Mutating a nanobody against a bacterial HEPN domain protein

The starting design is a 116-residue nanobody (VHH) that sits against a largely helical face of a bacterial HEPN domain-containing protein. Every structure and binding effect here is predicted from computer-built models, and nothing is measured.

Target sequence: MYLEDLCFDAQQAAEKALKALCIERGIEFPYVHDLARLITLLQDEGQPVPDEVTEAGRLTRYAVFTRYPGLDDPVTEEDHNRAVSIAERVVEWVEDRLDAGGGTPDS

Starting nanobody: QVQLVESGGGLVQPRGSLRLSCAASGFTVRLVKMSWYRQAPGKEREMVSTIDRVGGKINYSDSVKGRFTISRDNAKNTVYLHMNSLKPEDTAVYYCNAQLFSGNPWGQGTQVTVSS

Predicted structure:
Amino acid sequence: MYLEDLCFDAQQAAEKALKALCIERGIEFPYVHDLARLITLLQDEGQPVPDEVTEAGRLTRYAVFTRYPGLDDPVTEEDHNRAVSIAERVVEWVEDRLDAGGGTPDS
Amino acid sequence: QVQLVESGGGLVQPRGSLRLSCAASGFTVRLVKMSWYRQAPGKEREMVSTIDRVGGKINYSDSVKGRFTISRDNAKNTVYLHMNSLKPEDTAVYYCNAQLFSGNPWGQGTQVTVSS
Repeated sequence: MYLEDLCFDAQQAAEKALKALCIERGIEFPYVHDLARLITLLQDEGQPVPDEVTEAGRLTRYAVFTRYPGLDDPVTEEDHNRAVSIAERVVEWVEDRLDAGGGTPDS
Repeated sequence: QVQLVESGGGLVQPRGSLRLSCAASGFTVRLVKMSWYRQAPGKEREMVSTIDRVGGKINYSDSVKGRFTISRDNAKNTVYLHMNSLKPEDTAVYYCNAQLFSGNPWGQGTQVTVSS
């Protein structure tokens, strides 16, 4: 199991979370992996987005570039830890937005 | 080094309860779809329950719905299967599975036996 693939899993979790929020809000989005674009769409529709969630834009690279073998830019354990931390923040934030009934998601 | 380790299986009386655990290492259970499967002797492996990464959407097979509960403890990086109202038909080896982009790792399984 390569760290690049685990970072892709983190990117996918964040992407799916942001898209789920867009769907909940009736926001149309293009077929893209660009997480900064999804965040901009949410902001344009009046959803405040915390600074730590805007960091999701840094995950986009894992959907596009790290999947090609032979590159001299290996993903480190620190890169993986950062990607997981960002993705967890995004998922947690989205779950809080979707759960407006007063319950707090367990973390 | 992705690993899944199931535990908590054993011999239990009908209508009894049991909690299975799936401890994960090398990845974060919150960020992936986690599943429980089971395989009874002479039968194919079948899905029991799943818990999704986003929104925590949960699915159960019809045979366990209302009796089993899947849950996730992110702090312990562990997924549980709480089994209630156990029947002899639930006797099987129970397996934990993760849907990672790079593969679908399985645990070694834990035996659940419901005595008649």

Residues are numbered sequentially along each chain, without an antibody numbering scheme. The nanobody's CDR1 lies along the target helix running from V84 to E95, CDR2 meets target A13, K16, A17 and E95, and CDR3 lies mainly against target M1, D5, F8 and D9. Framework residue V2 also touches target M1. This design is the first baseline, and each mutant is made from the current baseline and compared with it.

1. What does T28N/S102T do, given that T28 in CDR1 rests on target V84 and S102 in CDR3 on target M1 and D5? Prediction: Computed binding goes down sharply. The mutant has no reliable modelled placement, so there are no contacts to show which mutation is responsible.

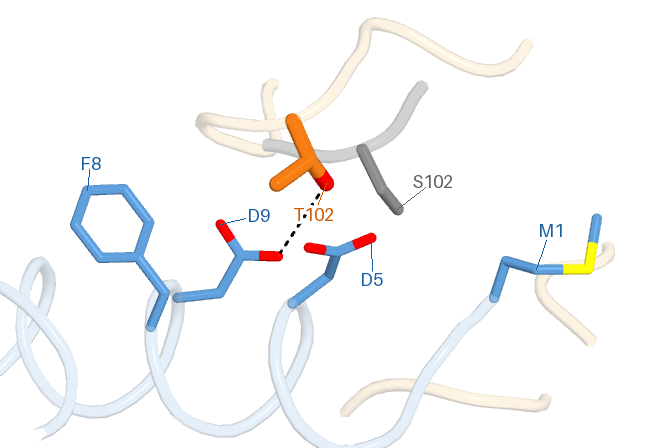
S102T beside target M1, D5, F8 and D9, with the old side chain gray, the new one orange and target residues blue. Throughout, dashed lines are the polar contacts of just the one model drawn; the text follows the consensus of the predictions, so the two can differ.

2. How does L100I/S102D fare in CDR3, where L100 meets target M1 and D9, and S102 meets target M1 and D5? Prediction: It is a far poorer predicted binder, and its position on the target is uncertain. An aspartate near target D5 and D9 could be repelled, though the isoleucine may also contribute.

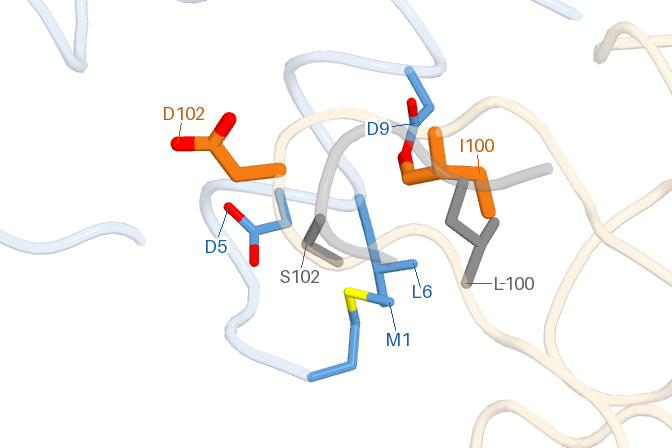
L100I/S102D with target M1, D5, L6 and D9.

3. L31 in CDR1 nestles among target A10, A13, V84, A87 and E88, while F101 in CDR3 touches target F8 and R67 and hydrogen-bonds through its backbone to D9. What follows from L31F/F101L? Prediction: The pair is expected to hurt badly. No dependable complex emerges. A ring may crowd the leucine's site, or the smaller residue at 101 may cover too little surface.

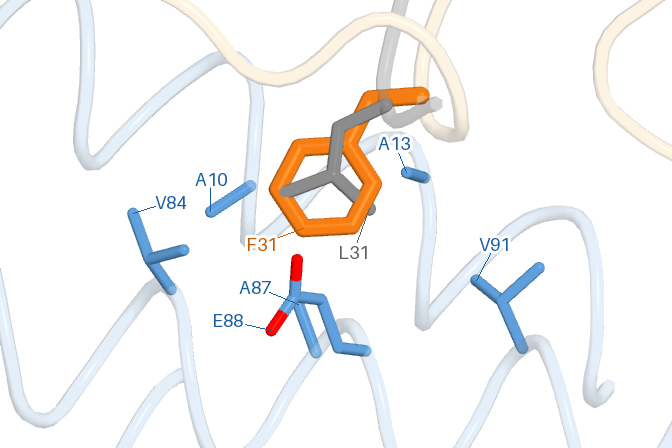
L31F among target A10, A13, V84, A87, E88 and V91.

4. What about R53N/V54R in CDR2, where R53 touches target A13 and the like-charged K16, and V54 touches target K16 and A17? Prediction: Computed binding is about unchanged, and the baseline stays. N53 only grazes the target and R54 lies against target K16, so the unfavorable charge may simply have moved. The nanobody also shifts, with its R72 gaining a salt bridge to target E95 and its G55 losing a backbone hydrogen bond to that residue.

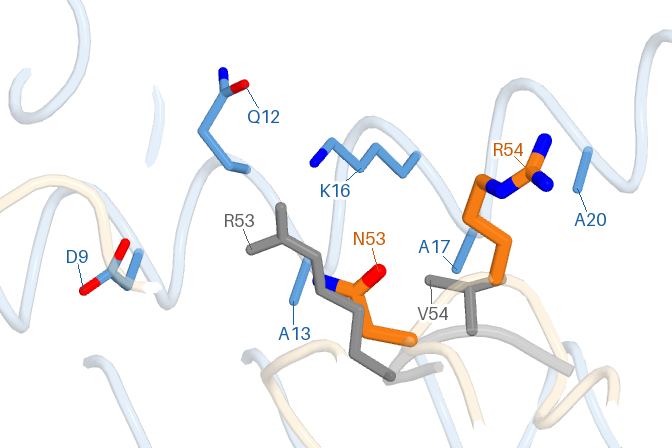
R53N/V54R with target D9, Q12, A13, K16, A17 and A20.

5. How does R53F/G56S compare, replacing that same arginine and a CDR2 glycine that just brushes target E95? Prediction: The modelled interaction gets stronger, and this mutant becomes the baseline. F53 spans target A13, K16 and V91, S56 hydrogen-bonds to target E95, and the nanobody's L31 now reaches target V91. Removing a charge clash, covering nonpolar surface and adding a hydrogen bond could all help, and their shares cannot be separated.

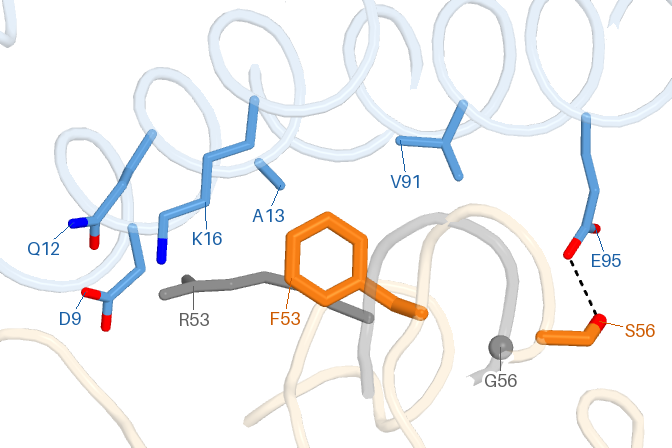
R53F/G56S with target D9, Q12, A13, K16, V91 and E95.

6. L31 now contacts target A13, V84, A87, E88 and V91, and G55 in CDR2 skims target E95 and L98. What does L31E/G55I bring? Prediction: A large drop in computed binding. The model cannot place this mutant with confidence. Glutamate seems ill suited to a mostly nonpolar site bordered by target E88, but the effect of I55 is unknown.

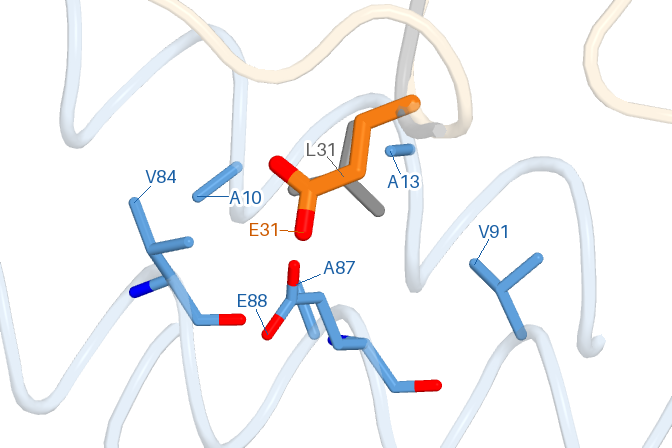
L31E, with the mutant overlaid on the baseline's pose, among target A10, A13, V84, A87, E88 and V91.

7. What happens with F27Y/L100A, when F27 in CDR1 only grazes target L6 and L100 lies against target D9? Prediction: The modelled interaction holds about steady, and the baseline is kept. Y27 settles onto target L6 while A100 nearly loses touch with target D9. Either the changes offset each other or neither contact matters much here.

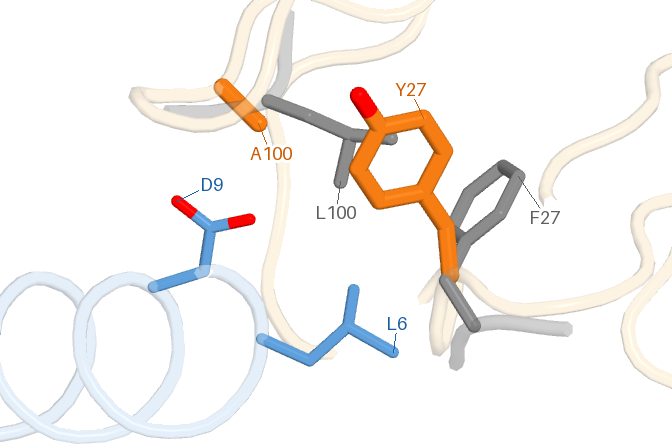
F27Y/L100A with target L6 and D9.

8. V54 rests on target A17, and S56 hydrogen-bonds to target E95. How does V54Y/S56N do? Prediction: It is a poorer predicted binder. Y54 reaches target K16 and A20, but N56 makes no lasting contact. The lost hydrogen bond may outweigh whatever the ring adds.

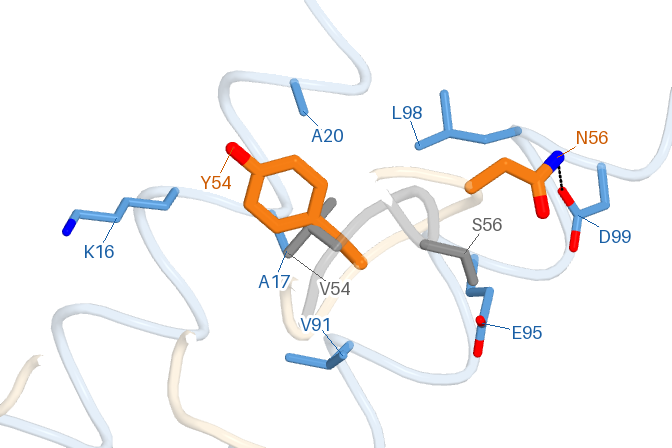
V54Y/S56N with target K16, A17, A20, V91, E95, L98 and D99.

9. What is the effect of S56L/F101L, which replaces the serine bonded to target E95 and the ring lying on target F8 and D9? Prediction: The modelled interaction gets much weaker. L56 touches target L98 but loses the hydrogen bond. L101 keeps target F8 and the backbone bond to D9, yet no longer lies against that aspartate. Both losses plausibly contribute.

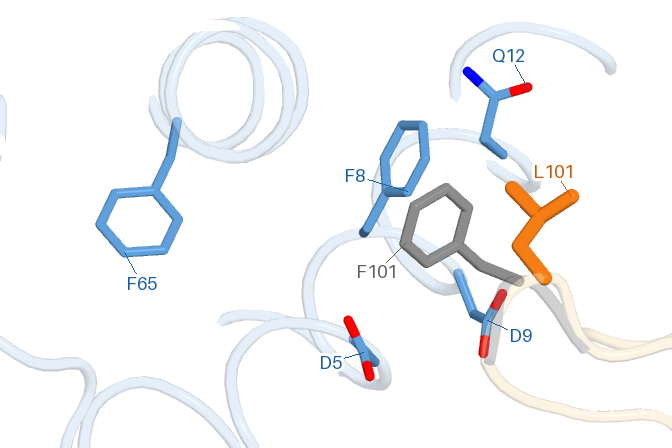
F101L with target D5, F8, D9, Q12 and F65.

10. L31 and F53 both touch target A13 and V91, with F53 also reaching target K16. What comes of L31G/F53L? Prediction: Computed binding falls steeply. No trustworthy arrangement is found. Deleting one side chain and shrinking its neighbor probably leaves their shared nonpolar patch poorly filled.

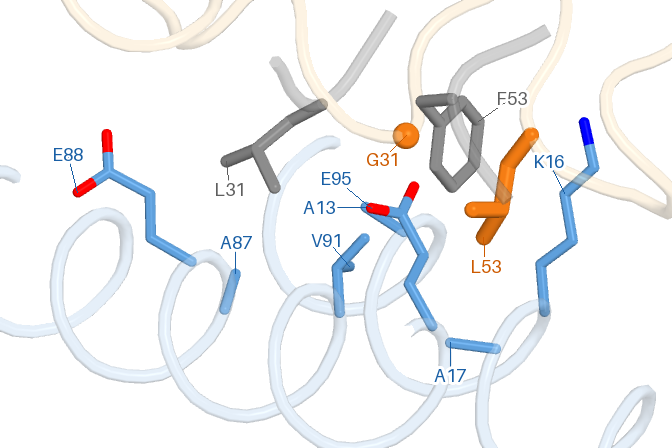
L31G/F53L with target A13, K16, A17, A87, E88, V91 and E95.

11. How does L100R/S102N fare, with L100 against target D9 and S102 against target D5? Prediction: These mutations are expected to hurt. R100 forms a salt bridge with target D9 and N102 still touches target D5, but the nanobody's L31 loses target V91. A surface salt bridge competes with water and may not repay lost nonpolar contact elsewhere.

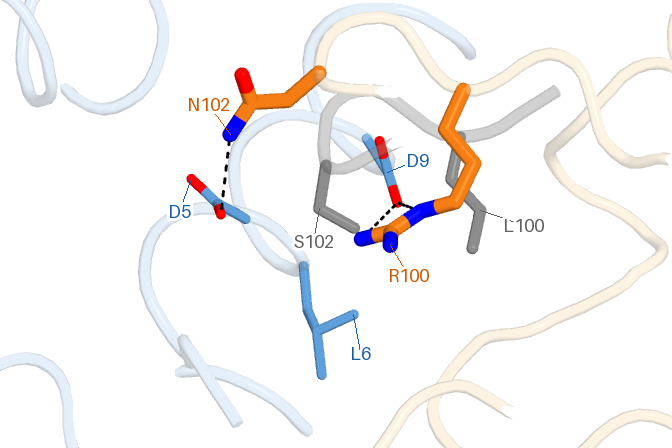
L100R/S102N with target D5, L6 and D9.

12. And L100I/F101W, where both old residues touch target D9 and F101 also meets target F8? Prediction: Computed binding goes down. I100 adds target M1, while W101 lies on target D5 and F8 and keeps the backbone bond to D9. These contacts do not clearly explain the decline.

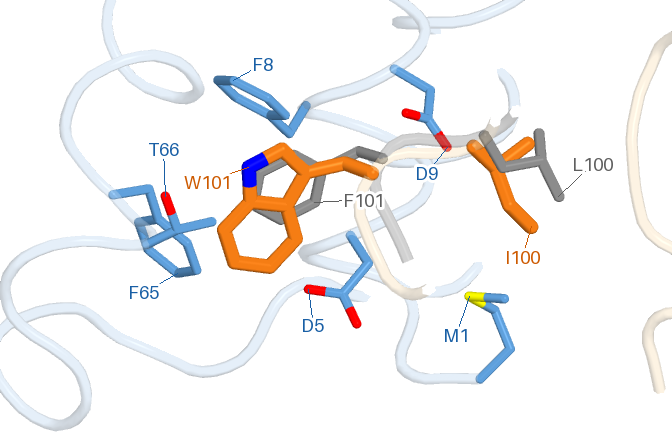
L100I/F101W with target M1, D5, F8, D9, F65 and T66.

13. What does V54A/S102I do to a baseline in which V54 meets target A17 and S102 meets target D5? Prediction: The result is a poorer predicted binder. A54 keeps target A17 and bonds through its backbone to E95, the nanobody's R72 pairs with that same glutamate, and I102 touches target Y2 and D5. The gains leave the outcome unexplained, though isoleucine may be a poor neighbor for the target's aspartate.

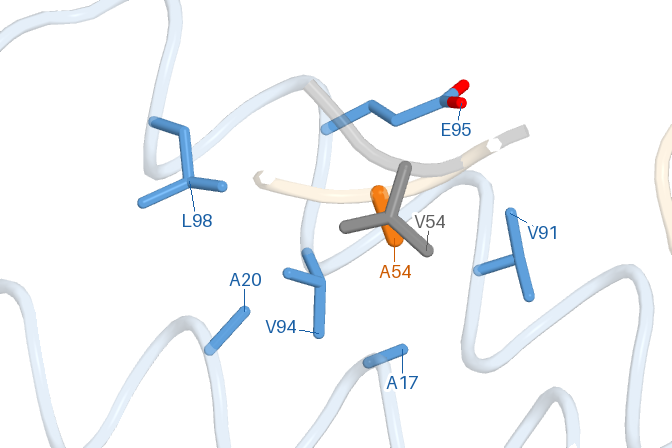
V54A with target A17, A20, V91, V94, E95 and L98.

14. How does L31V/F53M treat the patch around target A13 and V91 that L31 and F53 share? Prediction: It is expected to hurt a great deal. V31 retains target A13, A87 and E88 but loses V84 and V91, and M53 makes only glancing contact. Being nonpolar is apparently not enough, and reach and shape seem to matter too.

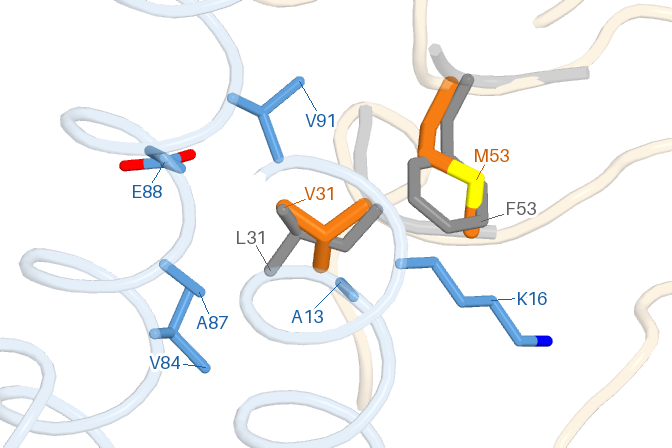
L31V/F53M with target A13, K16, V84, A87, E88 and V91.

15. V54 sits on target A17, and G55 skims target E95 and L98. What does V54I/G55R change? Prediction: Computed binding goes up, and both mutations enter the baseline. I54 covers target K16 as well as A17. R55 lies along target E95 and L98, with a backbone hydrogen bond to E95 and a salt bridge to D99. Arginine's long stem and positive tip appear to suit this partly nonpolar, acidic helix end, though either mutation could supply the gain.

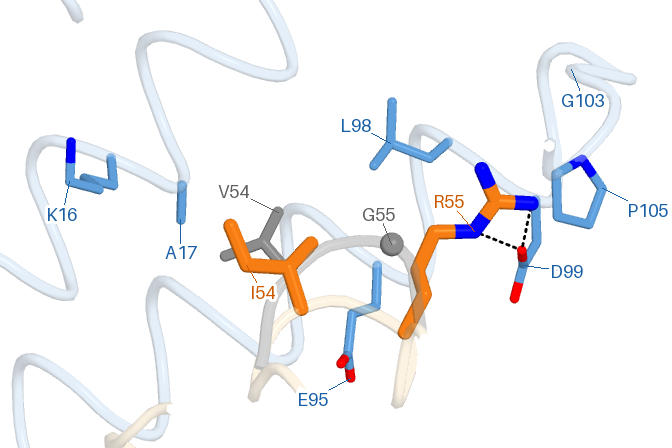
V54I/G55R with target K16, A17, E95, L98, D99, G103 and P105.

16. F101 now spans target F8, Q12 and K16, while N104 in CDR3 has no regular partner on the target. What follows from F101S/N104S? Prediction: The modelled interaction gets weaker. S101 keeps target F8 and adds hydrogen bonds to D9 and the D5 backbone, but gives up Q12 and K16. The nanobody's R55 also swaps target D99 for E24. With S104 still unengaged, loss of the ring is the likelier cause.

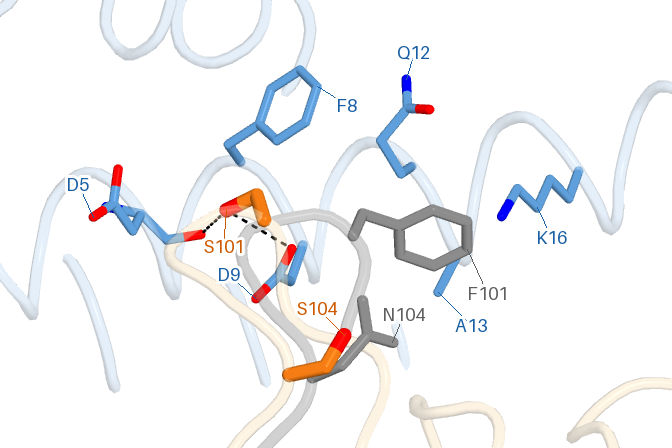
F101S/N104S with target D5, F8, D9, Q12, A13 and K16.

17. What about K57R/F101S, pairing the same ring replacement with a mutation at a CDR2 lysine that stays clear of the target? Prediction: This too is a poorer predicted binder. R57 finds no partner, and S101 bonds as before, while the nanobody's L100 and S102 lose their hold on target D9. The shared mutation suggests that serine's hydrogen bonds cannot replace phenylalanine's broad contact.

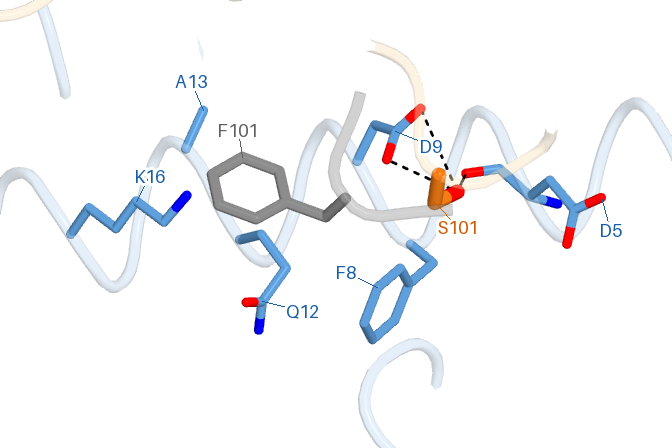
F101S with target D5, F8, D9, Q12, A13 and K16.

18. F53 covers target A13, K16 and V91, and S102 now touches target M1 and D5 and hydrogen-bonds to D9 through both backbone and side chain. How does F53M/S102K compare? Prediction: Computed binding declines. M53 loses target V91, and K102 keeps only target D5, forming no salt bridge despite its charge. These losses probably outweigh the new contacts of the nanobody's T28 and L31 with target V84 and A10, respectively.

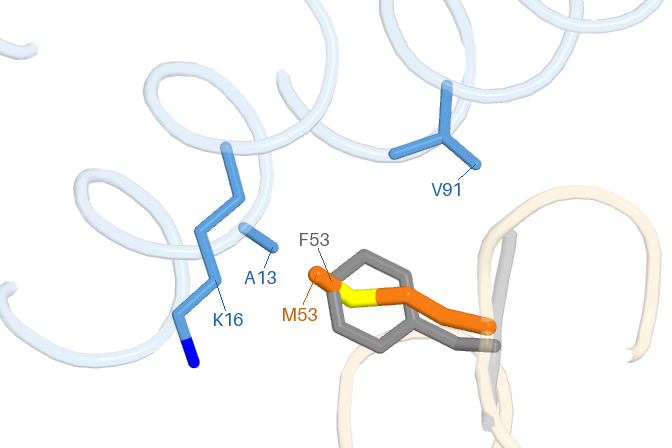
F53M with target A13, K16 and V91.

19. In CDR1, T28 brushes target V84 and E88, and R30 forms a salt bridge with target E95. What does T28Y/R30N do? Prediction: The modelled interaction becomes far weaker. Y28 rests on target V84 while the nanobody's L31 loses that contact, N30 only grazes target E88 and V91, and the nanobody's R55 trades target D99 for E24. Losing the E95 salt bridge is a likely cause, though the tyrosine may also displace L31.

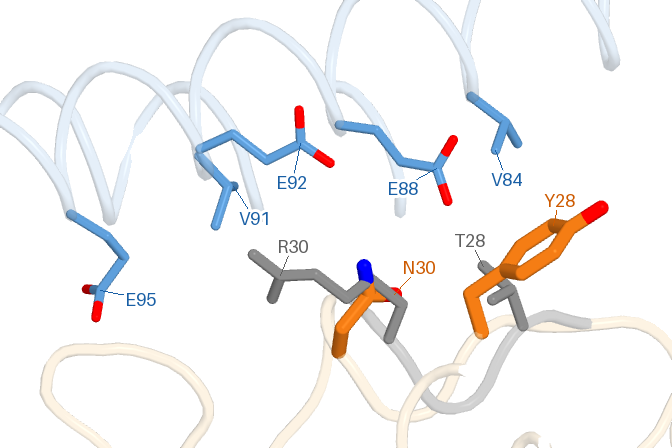
T28Y/R30N with target V84, E88, V91, E92 and E95.

The best design overall is mutant 15, which carries R53F/V54I/G55R/G56S, all in CDR2. It is a far better predicted binder than the starting design, and its interface is modelled with confidence.

Final nanobody: QVQLVESGGGLVQPRGSLRLSCAASGFTVRLVKMSWYRQAPGKEREMVSTIDFIRSKINYSDSVKGRFTISRDNAKNTVYLHMNSLKPEDTAVYYCNAQLFSGNPWGQGTQVTVSS

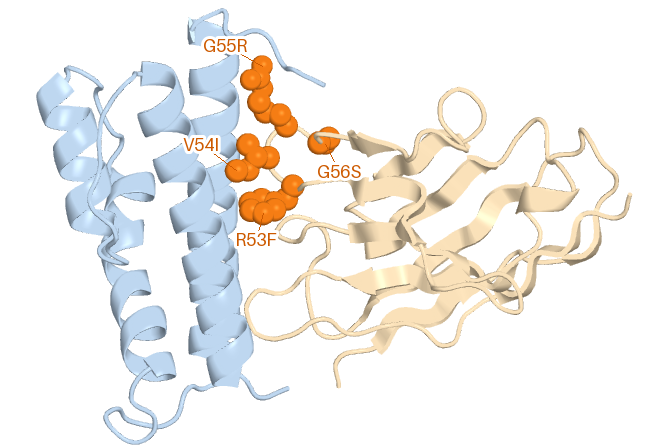
The whole final complex, with the target pale blue, the nanobody pale orange and side chains that differ from the start as orange spheres.

So what does this target want from a binder? Because the mutations come in pairs, preferences at single positions are inferences. The predictions favor leucine at binder position 31 and phenylalanine at 53, together filling the nonpolar patch around target A13 and V91, with isoleucine at 54 over target K16 and A17. Around the acidic helix end at target E95 and D99, they favor arginines at binder positions 30 and 55, with serine at 56. In CDR3 they favor phenylalanine at 101 across target F8, Q12 and K16, and a small serine at 102 that can hydrogen-bond to target D9. Leucine at 100 is retained, though alanine is tolerated alongside F27Y.

The predictions argue against shrinking, enlarging or charging binder residue 31, giving up the phenylalanine at 53 or 101, putting anything bulkier than serine at 102, or removing the arginine at 30. Positive charge appears best placed toward the target's acidic helix end and away from its K16, and an added hydrogen bond or salt bridge is not expected to help when it costs close nonpolar contact.